Shaping a nanobody against an Lrp/AsnC family regulator

The target was an Lrp/AsnC family transcriptional regulator from the TACK group of archaea, possibly a single domain of the protein. The site ran from the end of a helix, through a loop and into a strand, with a second helix and loop alongside.

Target sequence: MEEKIVAYALLNISVGKEYDVINKLNTIENVAEAHIVYGEYDVVIKIEAPTLKSLEKTVMAIRKIPGVIRSTTLIST

Starting nanobody: QVQLVESGGGLVQAGGSLRLSCAASGFTSDNTATHWYRQAPGKEREWVAAISSGDGYTHYADSVKGRFTISRDNAKNTVYLQMNSLKPEDTAVYYCNVRELTASGRFPQYWGQGTQVTVSA

Folding the sequences together gives this model.
């Protein structure tokens, strides 16, 4: 079956850059969902990647988006 | 309904250039990004480059960085892939792929039919 690795990226974003970051996520592979959230984090991203190597590339691409301060990745088992 | 039409493929000698086009219509959201993928015979489809519809944010696969440039003509609703310094290993069918970001926070995607690029030695 087509099993994917599910992960969640929790982002902190520079003040006023939330929509700039969100609007770039559709350029990144394996991003399945993205939500602006209220609380300690600013954006939560669901990632569905076919391999750990692909997951790593996705996380790195997210971290390079201008405005992303921190990214914490939680891999679902 | 969403339609994507690729064009610009062909045969070119190594070191040459081609420009691919992806003309898009029928999207319900203005928050889209266009991707190029390619697939060589017997290989898995690989991601090449992407550009956002908004501010034109781009990024590239390492294998093409510095040689390929993705761009958008908003007036024509068309995305281009300028391929310079072509190598035989760039030979593939090139596919246009568009991803939306919907209000529900999801990323539906759509595919074109592909255009053949052949780079001879």
């Amino acid at each position: 079956m087509e099993e994917k690795i599910v992960a969640y990226a929790l982002l902190n974003i520079s003040v006023g850059k939330e929509y700039d970051v969100i609007n770039k996520l559709n350029t990144i592979e394996n991003v399945a969902e993205a939500h602006i959230v209220y609380g300690e984090y600013d954006v939560v991203i669901k990632i569905e990647a076919p391999t750990l190597k692909s997951l790593e590339k996705t996380v790195m691409a997210i971290r390079k988006i201008p405005g992303v301060i921190r990214s914490t990745t939680l891999i679902s088992t | 309904q969403v339609q994507l039409v690729e064009s610009g493929g062909g045969l070119v000698q190594a070191g040459g250039s081609l420009r691919l086009s992806c003309a898009a219509s029928g999207f319900t959201s203005d928050n889209t990004a266009t991707h190029w993928y390619r697939q060589a015979p017997g290989k898995e489809r690989e991601w090449v480059a992407a550009i956002s519809s908004g501010d034109g944010y781009t990024h590239y696969a390492d294998s093409v960085k510095g040689r390929f440039t993705i761009s958008r003509d908003n007036a024509k609703n068309t995305v281009y892939l300028q391929m310079n310094s072509l190598k035989p290993e760039d030979t593939a069918v090139y596919y246009c792929n568009v991803r939306e970001l919907t209000a529900s926070g999801r990323f539906p995607q759509y595919w074109g039919q592909g255009t053949q690029v052949t780079v001879s030695a």

Residues are numbered sequentially along each chain, not by an antibody scheme. Every structure and binding effect described here was computed rather than measured. Each mutant was built on the best nanobody so far, the parent, and compared with it.

The first mutant combined T32→L in CDR1, D55→G and Y57→I in CDR2, and R99→K in CDR3, and was predicted to bind worse. G55 gave up a salt bridge to the target's K24, while I57 still touched K24 but no longer reached the target's I65 and P66. The binder's Y37 and H59 also lost hydrogen bonds. K99 gained one to the target's N26, but the set was not kept.

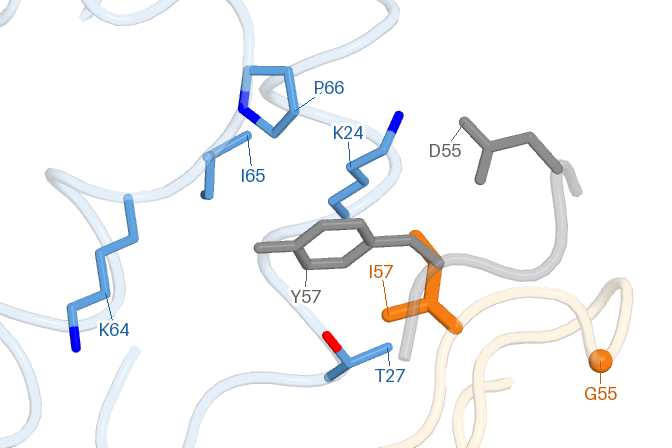
Y57→I and D55→G near target K24, I65 and P66, with old side chains gray, new ones orange and target residues blue. Throughout, dashed lines are the polar contacts of just the one model drawn; the text goes by what most predictions agree on, which may be fewer bonds.

F107→M, in CDR3, left predicted affinity about the same, so the parent stayed. The phenylalanine had lain across the target's L25, N26 and V31 through A34. Methionine, also hydrophobic but more flexible, let go of E33 and A34 and formed a backbone hydrogen bond with A32. That gain may have offset the lost packing and the loss of the binder's R106 salt bridge to E33.

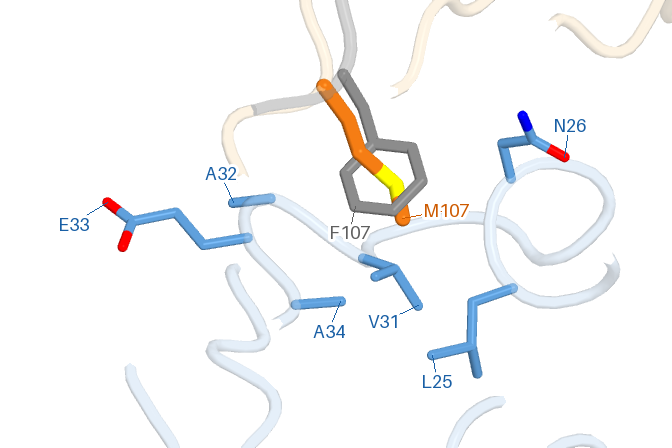
F107→M beside target L25, N26 and V31 through A34.

With D55→T, Y57→F, H59→Y and G105→W, predicted affinity decreased sharply. No reliable pose emerged, so the new contacts are unknown. In the parent, H59 had hydrogen-bonded to the target's T27, and G105 had paired backbone to backbone with the target's A34. Bulkier residues might have disturbed either, and the salt-bridging aspartate was gone too.

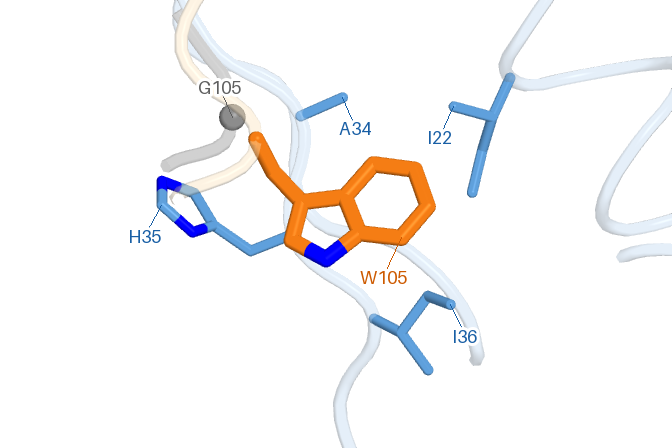
G105→W near target I22, A34, H35 and I36.

D55→H on its own was predicted to bind worse. Histidine made no lasting contact where aspartate had paired with the target's K24, which suggests that the negative charge was useful here.

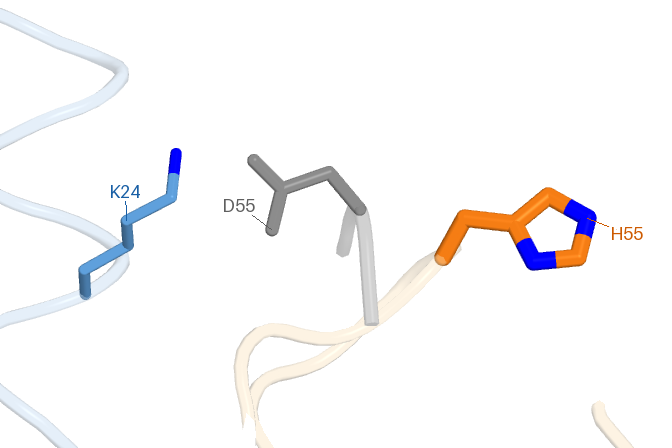
D55→H near target K24.

The CDR2 substitution S52→L made little difference to predicted affinity and was not kept. Serine had only grazed the target, whereas leucine rested against its N23, K24 and T27. However, the binder's N31 lost hydrogen bonds to the target's N23 and N26, perhaps cancelling the benefit.

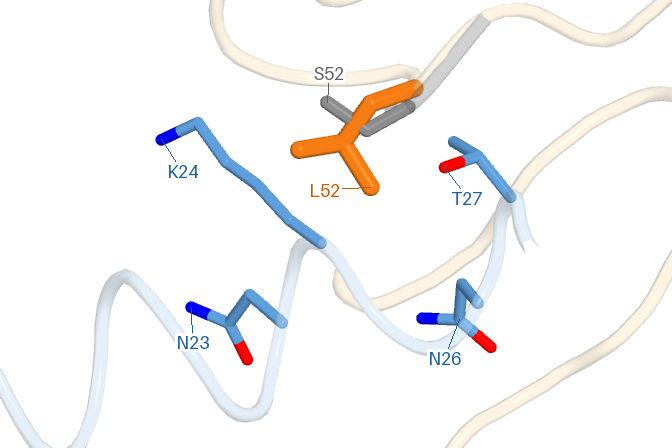
S52→L beside target N23, K24, N26 and T27.

Next came A33→G in CDR1, and predicted affinity increased. Alanine had pressed against the target's N26 and T27, while glycine hardly touched N26. A backbone hydrogen bond to N26 shifted from the binder's N31 to its T32, and R99 settled against the target's E29. Removing the methyl group may have let the loop sit more comfortably, despite some lost packing elsewhere. This became the parent.

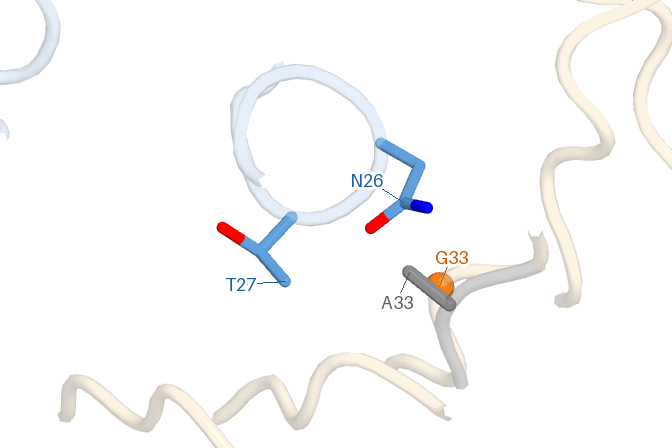
A33→G beside target N26 and T27.

The F107→Y mutant was predicted to bind worse. Tyrosine covered much the same target surface, trading A34 for A32, and the binder's R99 came off E29. The contacts offer no clear explanation, though the added hydroxyl may have suited this partly hydrophobic patch poorly.

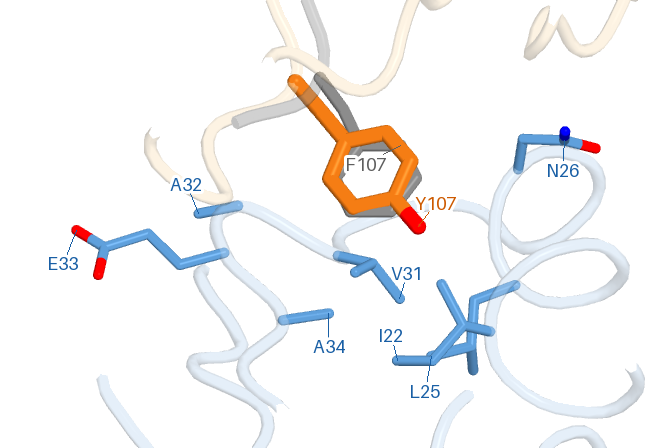
F107→Y beside target L25, N26 and V31 through A34.

Together, N31→S, S52→M, R99→T and R106→K were predicted to bind about as well as the parent, which stayed. S31 preserved the hydrogen bonds to the target's N23 and N26, and K106 still lay against E33. T99 touched N26 instead of E29. Like leucine before it, M52 added packing on the target's N23, K24 and T27 without an overall gain.

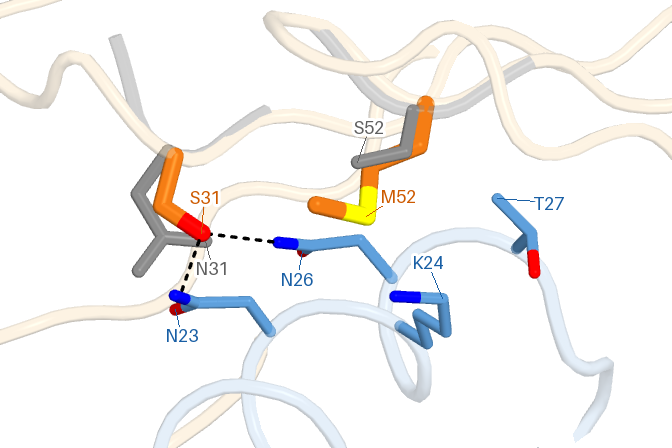
S52→M and N31→S near target N23, K24, N26 and T27.

G54→I, in CDR2, was predicted to bind better. Glycine had made no steady contact, but isoleucine packed against N23 on the target's helix. The backbones of the binder's N31 and G33 now bonded to N26 in place of T32, and L101 regained contact with the target's I22. The branched side chain probably covered unused surface and may have steadied the neighboring loops. It was carried forward with G33.

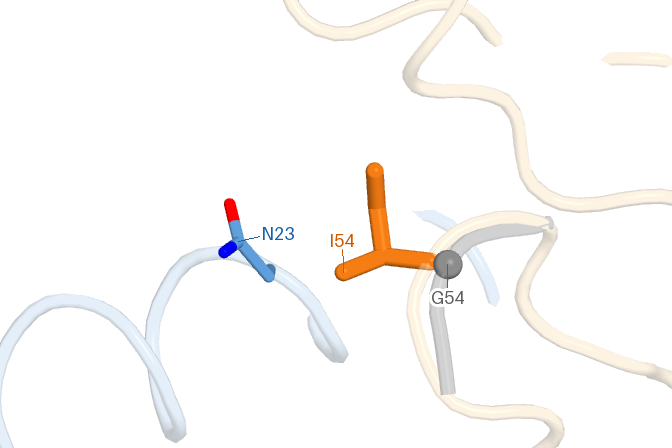
G54→I beside target N23.

For A50→T, I54→T, Y57→W and G105→D, predicted affinity fell steeply, and the model could not place the nanobody with confidence. The substitutions enlarged residues that had sat against the target's T27, K24 and P66, shrank the one on N23, and put a charge beside A34. Any of these could have contributed.

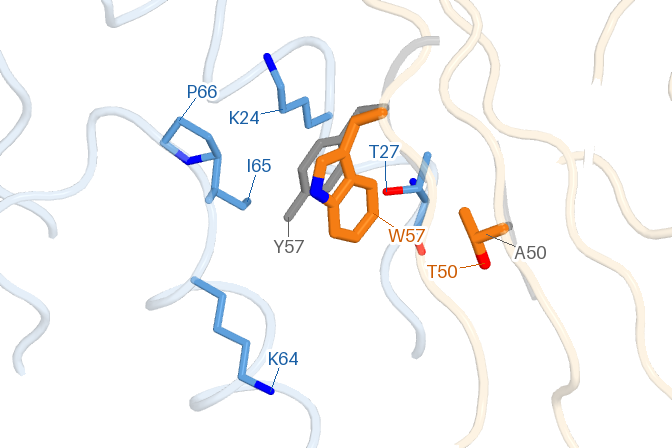
Y57→W and A50→T near target K24, T27 and P66, with the mutant laid onto the parent's pose.

A mutant carrying I54→S, R99→F, L101→K and F107→L was predicted to bind far worse, also without a dependable pose. It removed the isoleucine on the target's N23 and the arginine that had hydrogen-bonded to the backbone of I28, something a phenylalanine side chain cannot do. It also replaced hydrophobic residues that had touched the target's I22 and strand.

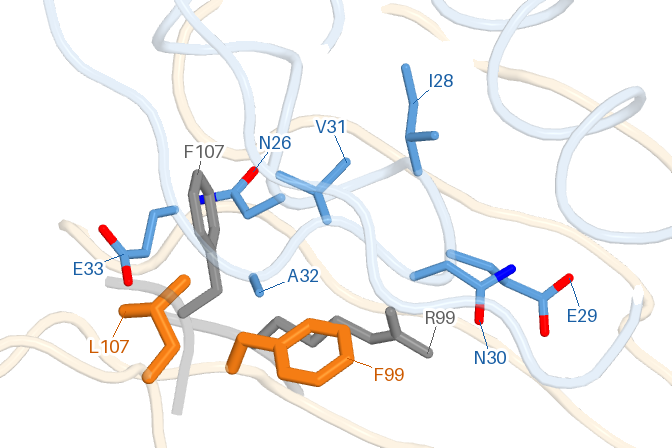
F107→L and R99→F near target N26 and I28 through E33, with the mutant laid onto the parent's pose.

I51→Q, R99→L, S104→Y and F107→V brought a large decrease in predicted affinity and no trustworthy pose. I51 and S104 had only brushed the target. Leucine at 99 could not donate a side-chain hydrogen bond, and valine at 107 was probably too short to cover the same surface, but neither was tested alone.

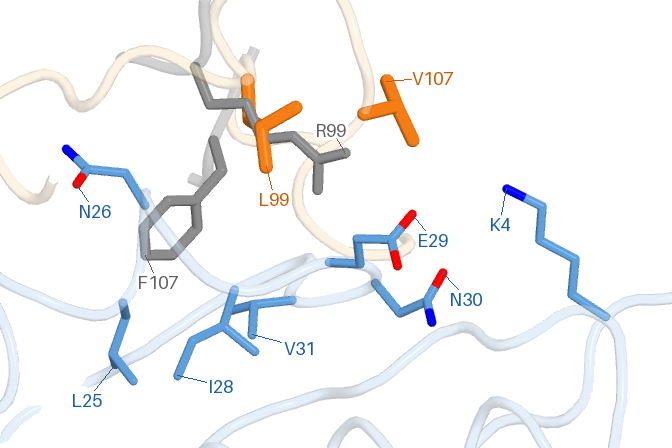
F107→V and R99→L near target L25, N26 and I28 through V31, with the mutant laid onto the parent's pose.

The single substitution Y57→K was predicted to bind much worse, leaving the pose uncertain. Tyrosine had rested on the target's K24 and P66. Lysine took away that flat ring and would have put a positive charge near the target's K24 and K64, so lost packing and repulsion are both plausible causes.

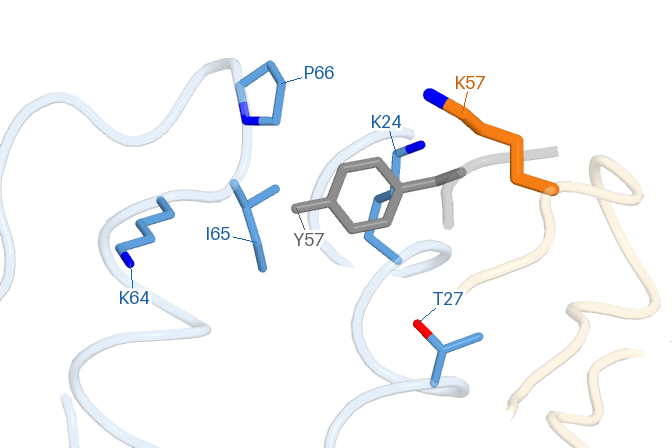
Y57→K near target K24, K64, I65 and P66.

With G33→A, I54→G, R99→K and P108→E, predicted affinity decreased greatly. This undid both earlier gains: position 33 lost its backbone hydrogen bond to the target's N26, and position 54 lost its packing on N23. K99 made only glancing contact, and E108, like the proline, made no steady one. The reversions probably explain part of the drop.

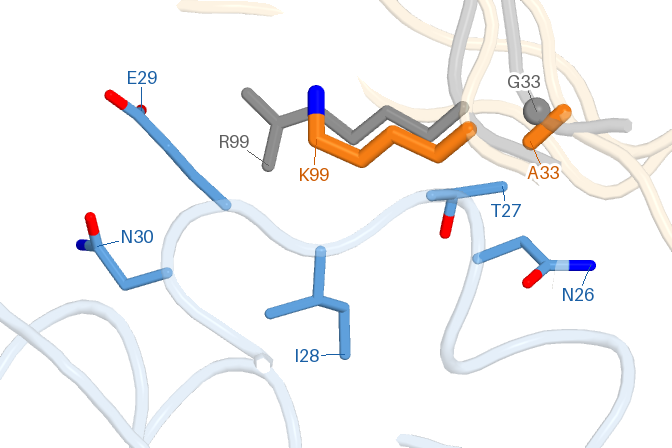
R99→K and G33→A near target N26 through N30.

L101→W, in CDR3, was predicted to bind worse. Leucine had touched only the target's I22, while tryptophan also reached Y19 and A34 and made hydrogen bonds to N26 and A34. The binder's G33, however, lost its bond to N26. The larger ring may have unsettled that arrangement, and extra contacts did not make a better design.

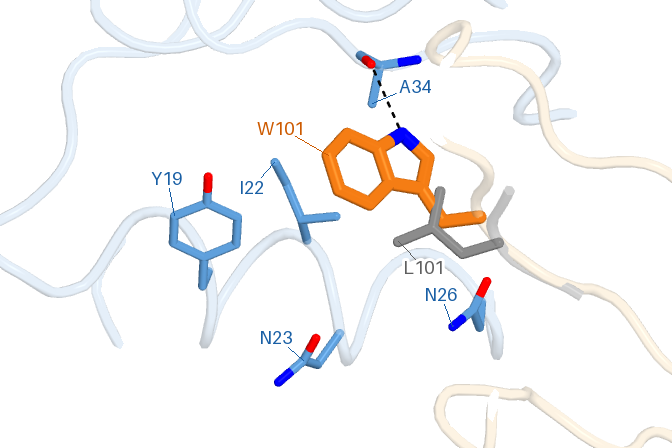
L101→W among target Y19, I22, N23, N26 and A34.

The combination T32→K, R99→K, L101→S and F107→M was predicted to bind better. K99 lay against the target's N26 and hydrogen-bonded to the backbone of both I28 and V31, a fitting role for an amine among loop carbonyls. S101 exchanged packing on I22 for a hydrogen bond to N26, M107 paired with the backbone of A32, and K32 stayed peripheral. F107→M alone had been neutral, and K99 had appeared in poorer mutants, so no single substitution can take the credit. All four entered the parent.

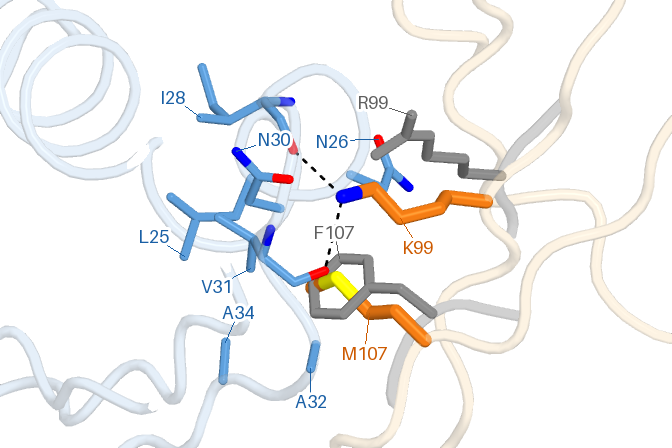
F107→M and R99→K near target L25, N26, I28, V31 and A32.

I54→L, S101→V, S104→Q and M107→V decreased predicted affinity substantially. L54 still packed on the target's N23, and Q104 gained a backbone bond to A34. But V101 lost the hydrogen bond to N26, V107 fell short of L25 and N26, and the binder's K99 lost its hold on the loop. The damage seemed to center on the network around N26.

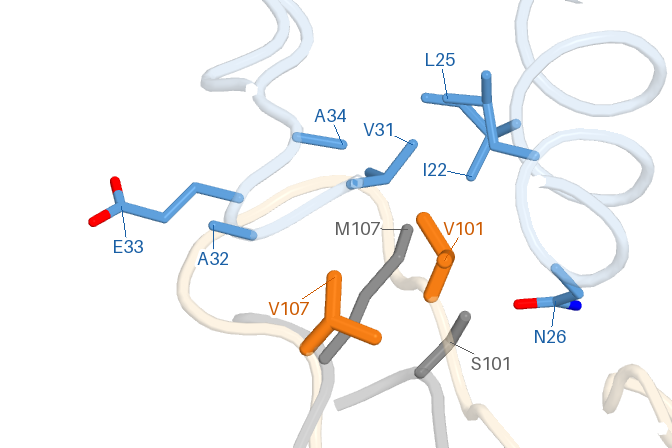
M107→V and S101→V near target L25, N26, V31 and A32.

The best design therefore carried T32→K, A33→G, G54→I, R99→K, L101→S and F107→M. It had a confidently modelled interface and was predicted to bind far better than the starting nanobody.

Final nanobody: QVQLVESGGGLVQAGGSLRLSCAASGFTSDNKGTHWYRQAPGKEREWVAAISSIDGYTHYADSVKGRFTISRDNAKNTVYLQMNSLKPEDTAVYYCNVKESTASGRMPQYWGQGTQVTVSA

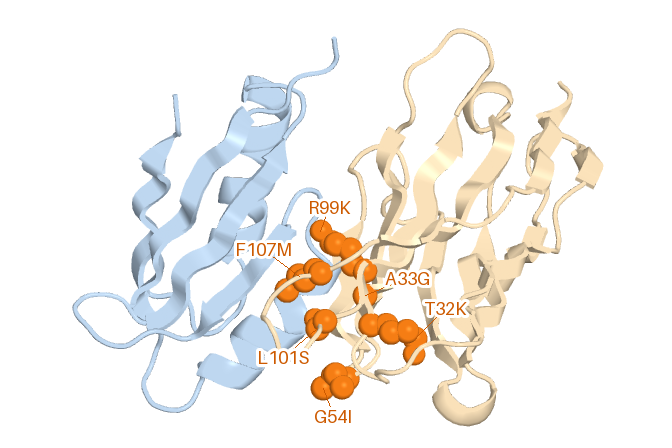
The final complex, with the target pale blue, the binder pale orange and side chains that differ from the start as orange spheres.

The predictions favored a binder that surrounds the target's N26 with hydrogen bonds, supplied here by N31, H35, S101 and the backbone of a glycine at 33. In CDR2 they favored isoleucine at 54 against the target's N23, an acid at 55 for K24, and tyrosine at 57 over K24, I65 and P66. The binder's H59 held the target's T27, and its framework Y37 and W47 met E29, though their individual value was not isolated.

In CDR3, the favored arrangement had a lysine at 99 bonding to the target's loop backbone, G105 paired with its strand, and methionine or phenylalanine at 107 spanning its L25 to A32 patch. The predictions argued against losing the charge at 55, and against lysine at 57, tryptophan at 101 or tyrosine at 107. Shorter side chains at 107 and hydrophobic ones at 99 also fared badly, but only alongside other substitutions.